# Residue replacements in a minibinder against a DinB superfamily protein

The starting design is an 87-residue minibinder that rests against its target, a DinB superfamily protein from Bacteroidota, through three helices and nearby loops.

Target sequence: MTTEQYASLFKRELSKVIDELNQYQNDSDIWLVRGEIKNSAGHLCQHLVGNLKTFIGRELGGLPYERNRDAEFNERRFERPDLILLLTDTESVVEESLRKLSPAQLAGPYPPVLALAEDQTVDFVLTHLLAHLNYHLGQINYHRRLIN

Starting design: GLNEDEERAERLRALYQQFRQQRRQQGGEDAEEGEDDEGLSEAELYEVAKEFAKFVAQQYGYESPIELDEDEHETIQDVVRKFHKKR

Co-folded model of the target and the binder:
Amino acid sequence: MTTEQYASLFKRELSKVIDELNQYQNDSDIWLVRGEIKNSAGHLCQHLVGNLKTFIGRELGGLPYERNRDAEFNERRFERPDLILLLTDTESVVEESLRKLSPAQLAGPYPPVLALAEDQTVDFVLTHLLAHLNYHLGQINYHRRLIN
Amino acid sequence: GLNEDEERAERLRALYQQFRQQRRQQGGEDAEEGEDDEGLSEAELYEVAKEFAKFVAQQYGYESPIELDEDEHETIQDVVRKFHKKR
Repeated sequence: MTTEQYASLFKRELSKVIDELNQYQNDSDIWLVRGEIKNSAGHLCQHLVGNLKTFIGRELGGLPYERNRDAEFNERRFERPDLILLLTDTESVVEESLRKLSPAQLAGPYPPVLALAEDQTVDFVLTHLLAHLNYHLGQINYHRRLIN
Repeated sequence: GLNEDEERAERLRALYQQFRQQRRQQGGEDAEEGEDDEGLSEAELYEVAKEFAKFVAQQYGYESPIELDEDEHETIQDVVRKFHKKR
């Protein structure tokens, strides 16, 4: 995949996350947990922001970011309107960071901060991050359908 | 009840203790001395996390760490880092 194709797919998936948040009837519903659903949509969105700003924004785009991963899952840090603004900012951070990458950098080594495989490339890690984003979008979609 | 991330972290902390014990038994007496007083560098933590991910994959019956999802890998690295850096 090219960097332009990656940027388009990340933007598409993040826009879908924003669309899901806008479909909840009440702002507080994004934070509900029920039965075997142990991570709310709100927590998953906080996690996606932290994940993408870390592994794309910071590591590839050179954009400083101090992650608090525990808070992503254990705190209600951002109400729905602010969370949508953060997800929109994350779209821009991802697009800016990927636009900077050359084909050589894409085929080159990913920084030693997320060990998925031996000799992993930036391209390989971006594929994993896109799959991770889509996985959580699926969880958010079903959380909305079950809660709403 | 624990959220999914807390459940994952709890499971991986237990596995990390098993991993360390196995490595000490294989590494002998010198592996037990003089470590951890100053903590590990980020490069050392990354290498330990790589080896721990291989151990975790084996415990789950997987052929390699690539079968672990990204949240598992993130938690593996957090467990290792917190164990050695007291943060």

Helix 3 supplies the center of the interface. Binder E70, D71 and E74 face a polar site containing target H47, N51, R67, R69, H132 and H136. On one flank, helix 1 and the loop before it meet target K38, N39, R69, F73 and N74. On the other, helix 2 lies along the target loop from P112 to E118.

All structures and outcomes here come from computation, not from measurement. Each variant is made from the best design so far and compared with it.

## D5F and Q77Y

Together, D5F and Q77Y leave computed binding about the same. In helix 1, F5 gives up the salt bridge to target R69 but keeps contact with F73 and reaches N39, while binder T75 gains a hydrogen bond to R69. In helix 3, Y77 loses the hydrogen bond to the target V113 backbone. Gains and losses may cancel, and the starting design is retained.

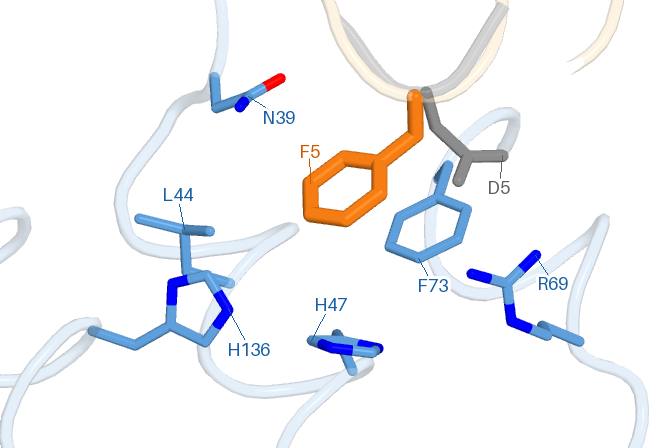
D5F near target N39, R69 and F73, with the old side chain in gray, the new one in orange and target residues in blue. Throughout, dashed lines are the polar contacts of just the one model drawn; the discussion ignores those that don't recur across predictions.

## E7K and D78T

The variant with E7K and D78T is predicted to bind far more weakly. Originally, E7 in helix 1 forms a salt bridge with target K38, and D78 in helix 3 lies near the like-charged target D70. The variant cannot be placed reliably on the target. Repulsion between K7 and target K38 is a plausible cause, but the two replacements are not separated here.

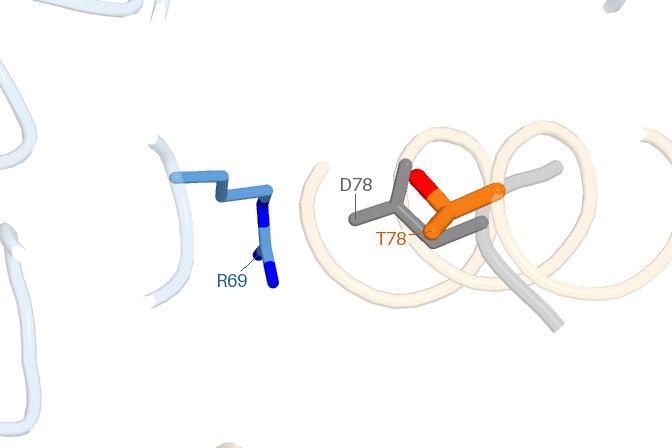
D78T, shown with target R69.

## E74R

E74R gives a large predicted loss. The helix 3 glutamate forms salt bridges with target R67 and R69, hydrogen-bonds to N51 and rests against F55. No dependable bound arrangement emerges with arginine, probably because it brings a positive charge to a site that is already positive.

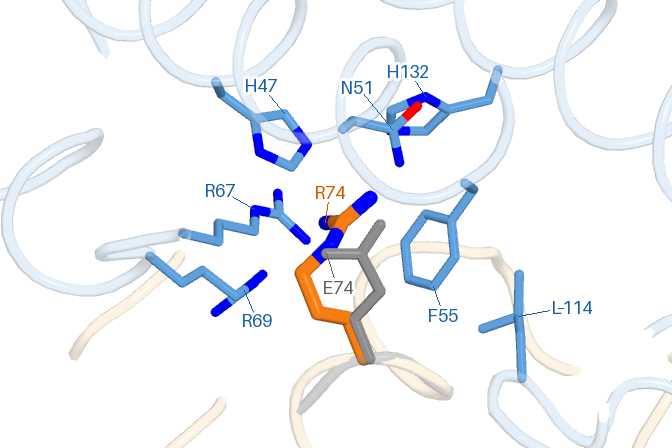
E74R, overlaid on the earlier design's pose, among target N51, F55, R67 and R69.

## E4D

E4D makes little difference to predicted binding and is not kept. At the start of helix 1, E4 hydrogen-bonds to target N39. The shorter aspartate loses that bond but stays against N39, which suggests that contact there can suffice without this particular hydrogen bond.

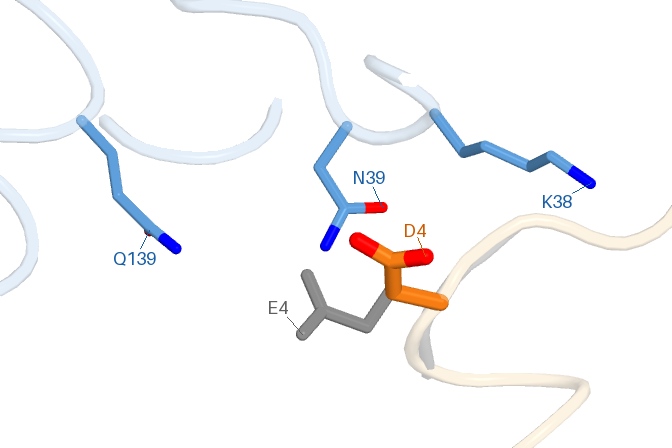
E4D beside target K38, N39 and Q139.

## P65W and Q77F

The pair P65W and Q77F is computed to be roughly neutral. Loop residue P65 only grazes target L116, whereas W65 covers the stretch from A115 to E118. F77 exchanges a hydrogen bond to the target V113 backbone for nonpolar contact with that residue. Binder Y46 gains a hydrogen bond to target Q120 but leaves V113, and binder K50 leaves target A115. The new contacts may simply displace old ones, and neither replacement is carried forward.

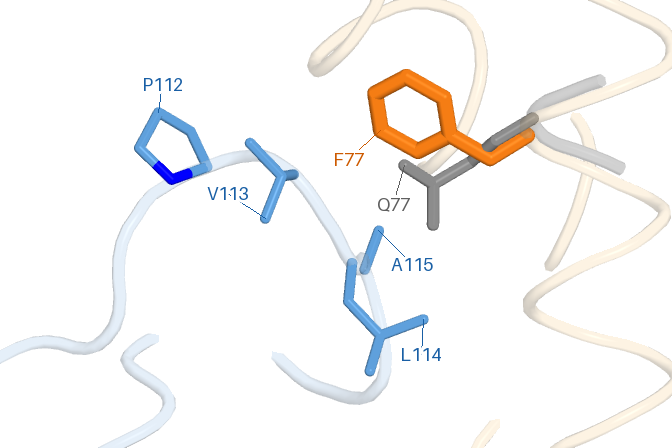
Q77F beside the target loop from P112 to A115.

## E7L

With E7L, computed binding goes down sharply. Leucine cannot form the salt bridge to target K38, and the binder's placement becomes uncertain. This single replacement suggests that the acid at position 7 is valuable in itself, since the loss occurs even without a charge reversal.

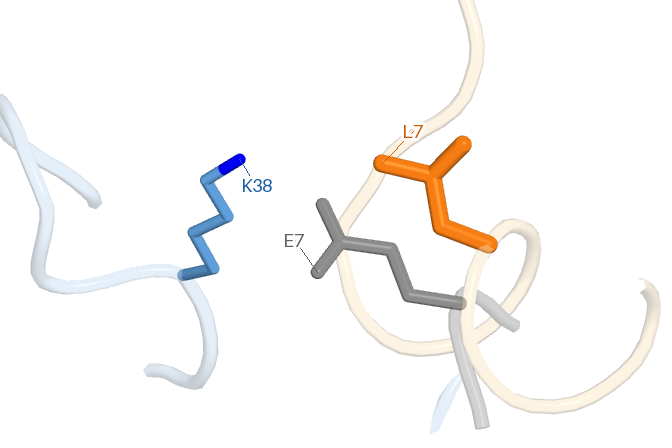
E7L, overlaid on the earlier design's pose, near target K38.

## G1Q and P65A

G1Q and P65A together give a predicted gain. G1 has no steady contact, while Q1 brushes target G35 and K38; A65, like the proline, only skims target L116. Elsewhere, binder E4 settles against target N39, and binder E70 gains a hydrogen bond to target H128. The benefit may come from a small shift in how the binder sits, and neither replacement can be credited alone. This variant becomes the best design so far.

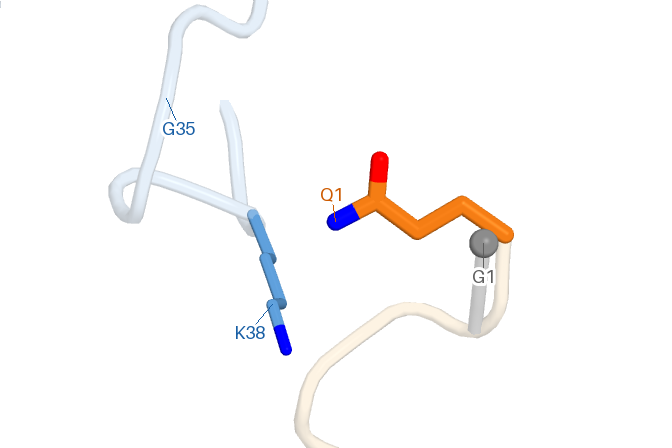
G1Q near target G35 and K38.

## E4S

E4S is expected to hurt binding. Glutamate both hydrogen-bonds to target N39 and lies against it, whereas serine hardly reaches K38 or N39. Since aspartate is tolerated, serine may be too small to maintain the contact, or the missing charge may matter.

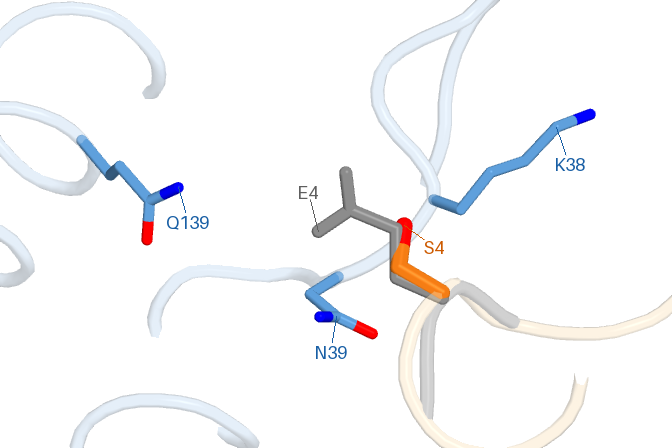
E4S with target K38, N39 and Q139.

## Q1D and D5S

Combining Q1D with D5S is computed to be unfavorable. D1 makes only marginal contact with target K38. S5 stays against target F73 but loses the salt bridge to R69, which gains a hydrogen bond from binder T75. The D5F variant loses the same bridge without a net penalty, so serine's small size or the change at position 1 may contribute.

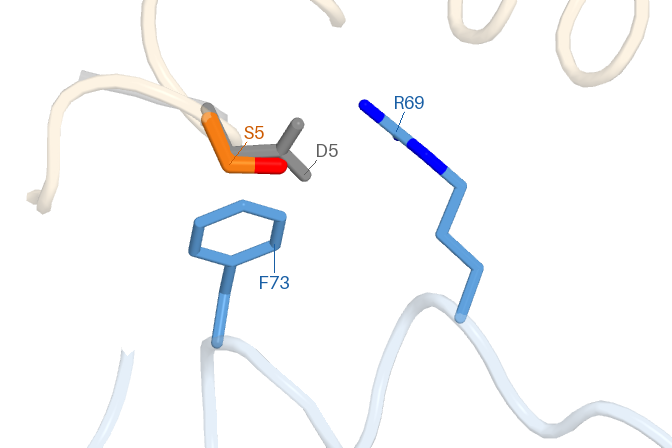
D5S beside target R69 and F73.

## L2Y and R8Y

L2Y with R8Y is predicted to bind more weakly. L2 lightly touches target K38 and R8 sits near the like-charged target R69, but neither tyrosine finds a steady partner. Binder N3 also loses its hydrogen bond to the target F73 backbone, and binder E4 loses its hold on target N39. Disturbing these neighbors appears to outweigh any relief of repulsion.

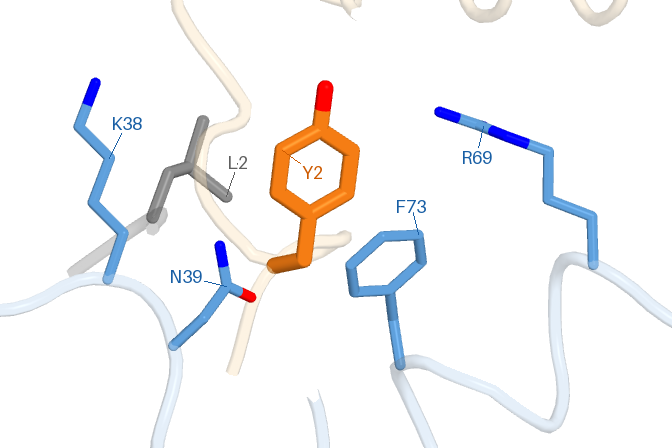
L2Y, with the old binder overlaid on the new pose, near target K38, N39, R69 and F73.

## L2M and E4K

L2M and E4K bring a large predicted loss. M2, like leucine, is only in glancing contact with target K38. K4 loses the hydrogen bond and close contact with target N39, and binder Q77 loses a hydrogen bond to the target A115 backbone. A positive charge beside target K38 is the likelier cause, although E4K is not tested alone.

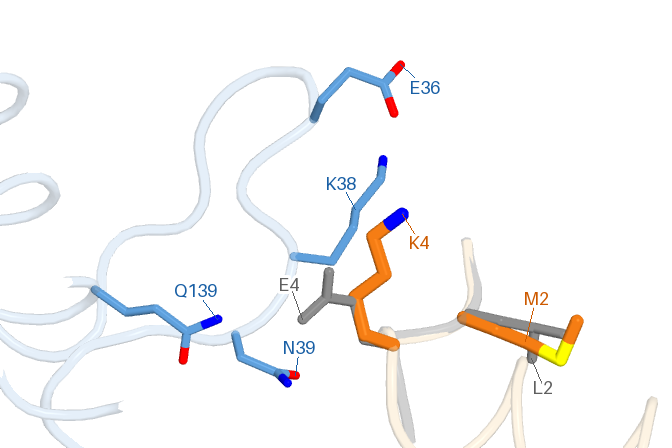
E4K and L2M near target E36, K38 and N39.

## Y46E and K50Q

Computed binding drops steeply with Y46E and K50Q. In helix 2, Y46 lies across target P112, V113, L114 and A115, while K50 touches A115 and forms a salt bridge with E118. The variant has no reliable modelled position. It probably suffers from offering a charge to a nonpolar patch while removing a partner for target E118.

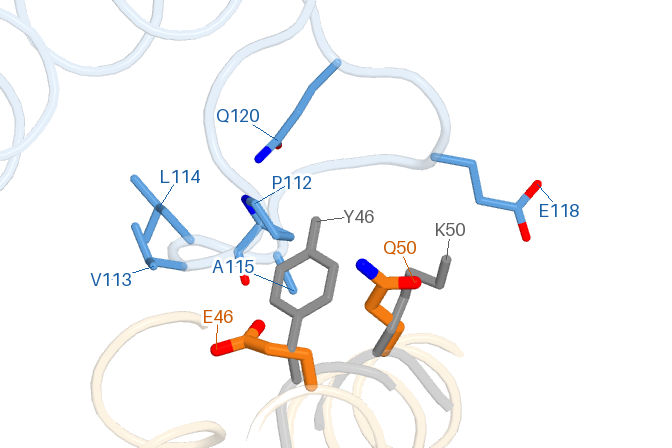
Y46E and K50Q along target P112 to A115, E118 and Q120.

## Y46E and Q77E

Y46E paired with Q77E is computed to be strongly unfavorable. E46 keeps contact with target P112 and V113 but not L114 or A115. E77 retains a hydrogen bond to the target A115 backbone, losing the one to V113 and the contact with L114. Binder K50 disengages from target A115 and E118, although binder H73 gains contacts with A115 and L116. Both Y46E variants fare poorly, consistent with a preference for an aromatic ring here, but neither isolates it.

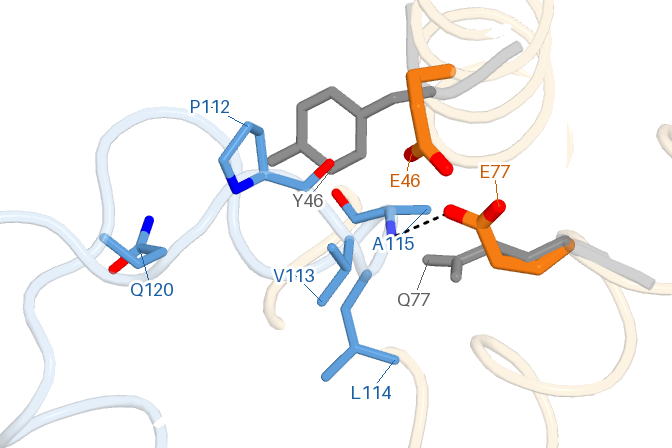
Y46E and Q77E beside target P112, V113, L114 and A115.

## D71S

D71S is predicted to weaken binding greatly. From helix 3, D71 hydrogen-bonds to target H47, H132 and H136. With serine, the bound arrangement is no longer well defined. A short, neutral hydroxyl presumably cannot span this histidine cluster as a carboxylate does.

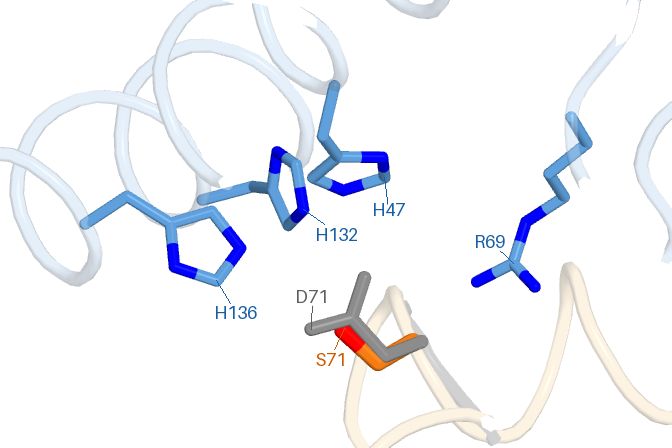
D71S among target H47, R69, H132 and H136.

## E4W and I66V

The variant carrying E4W and I66V is predicted to bind more tightly. Where E4 engages only target N39, W4 lies along I37, K38 and N39, hydrogen-bonds to the E36 backbone, and bonds to N39 through its own backbone. Loop residue V66 keeps contact with target F124 and adds A117, and binder T75 gains a hydrogen bond to target R69. The broad indole contact is a likely contributor, though its share is not isolated. Both replacements are carried forward.

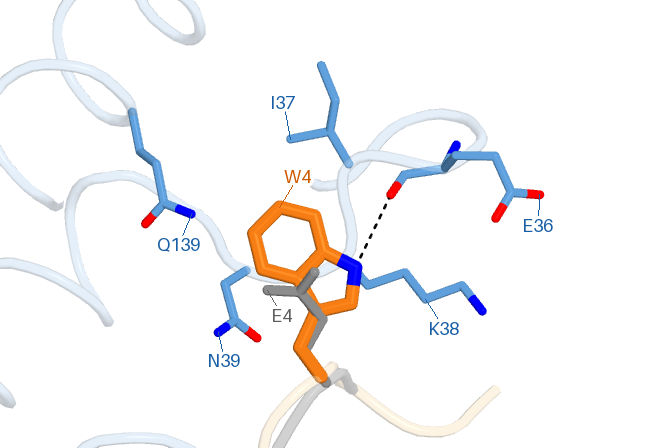
E4W beside target E36, I37, K38 and N39.

## E70M

With E70M, computed binding goes up. In helix 3, E70 hydrogen-bonds to target N51 and H128 and touches H128 and H132. Methionine gives up the hydrogen bonds, stays against both histidines and reaches target L114, L116 and L129. A flexible nonpolar chain seems to suit this leucine-lined pocket better than a carboxylate, which is costly to remove from water. Binder Q1 loses contact with target K38, but the variant becomes the best design so far.

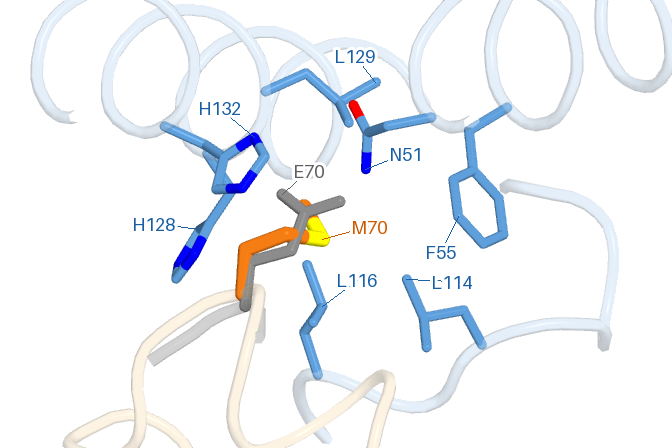
E70M among target L114, L116, H128, L129 and H132.

## N3T and K82Q

N3T and K82Q are together expected to hurt binding. Loop residue N3 hydrogen-bonds to target N74 and the F73 backbone, whereas T3 only grazes K38 and N39. In helix 3, Q82 loses the salt bridge to target D70. Binder E74 and D78 gain contacts with target R69, including a salt bridge from D78, but these apparently do not make up for the losses.

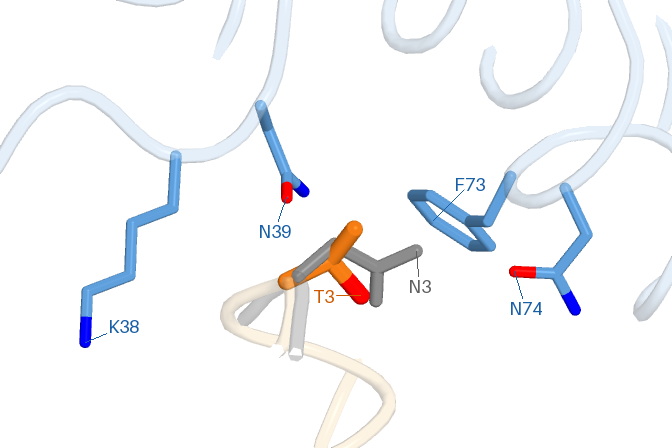
N3T with target K38, N39, F73 and N74.

## V66F and E74R

V66F with E74R produces a large predicted loss. Beforehand, V66 rests against target F124, and binder E74 pairs with target R67 and R69. The variant cannot be positioned with confidence. E74R alone has a similar effect on the starting design and could account for this result, so little can be inferred about F66.

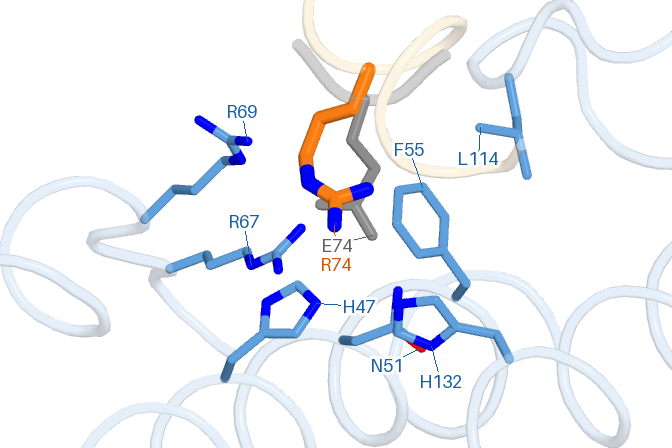
E74R near target N51, F55, R67 and R69.

## The final design

The best design overall carries G1Q, E4W, P65A, I66V and E70M. It is predicted to bind far more tightly than the starting design, and its interface is modelled with confidence.

Final design: QLNWDEERAERLRALYQQFRQQRRQQGGEDAEEGEDDEGLSEAELYEVAKEFAKFVAQQYGYESAVELDMDEHETIQDVVRKFHKKR

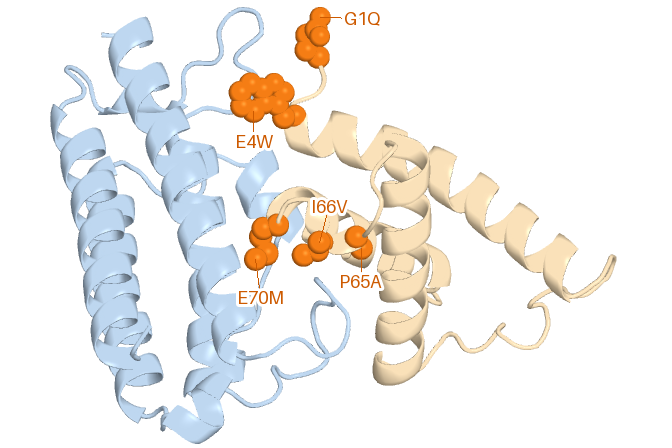
The final complex, with the target in pale blue, the binder in pale orange and side chains that differ from the start as orange spheres.

## What this target wants from a binder

The predictions favor acidic side chains at binder positions 7, 71 and 74: E7 for target K38, D71 for target H47, H132 and H136, and E74 for target R67 and R69. Next to these polar contacts, position 70 does better with nonpolar methionine, which reaches the target's leucines. Each of these preferences is supported by a single replacement.

On the flanks, the evidence comes mostly from paired replacements and is less certain. The predictions favor a side chain at binder position 4 that stays against target N39, with tryptophan covering the most of that loop. They also favor keeping aromatic Y46 over target P112 to A115, hydrogen-bonding N3 at target F73 and N74, and positive K50 and K82 opposite target E118 and D70, respectively.

The changes to avoid are removing or reversing the key acidic charges, placing serine or lysine at position 4, and putting an acid at position 46. Aromatic bulk alone is not enough: variants adding it at positions 5, 65 and 77 show no predicted gain, and tyrosines at 2 and 8 together give a predicted loss.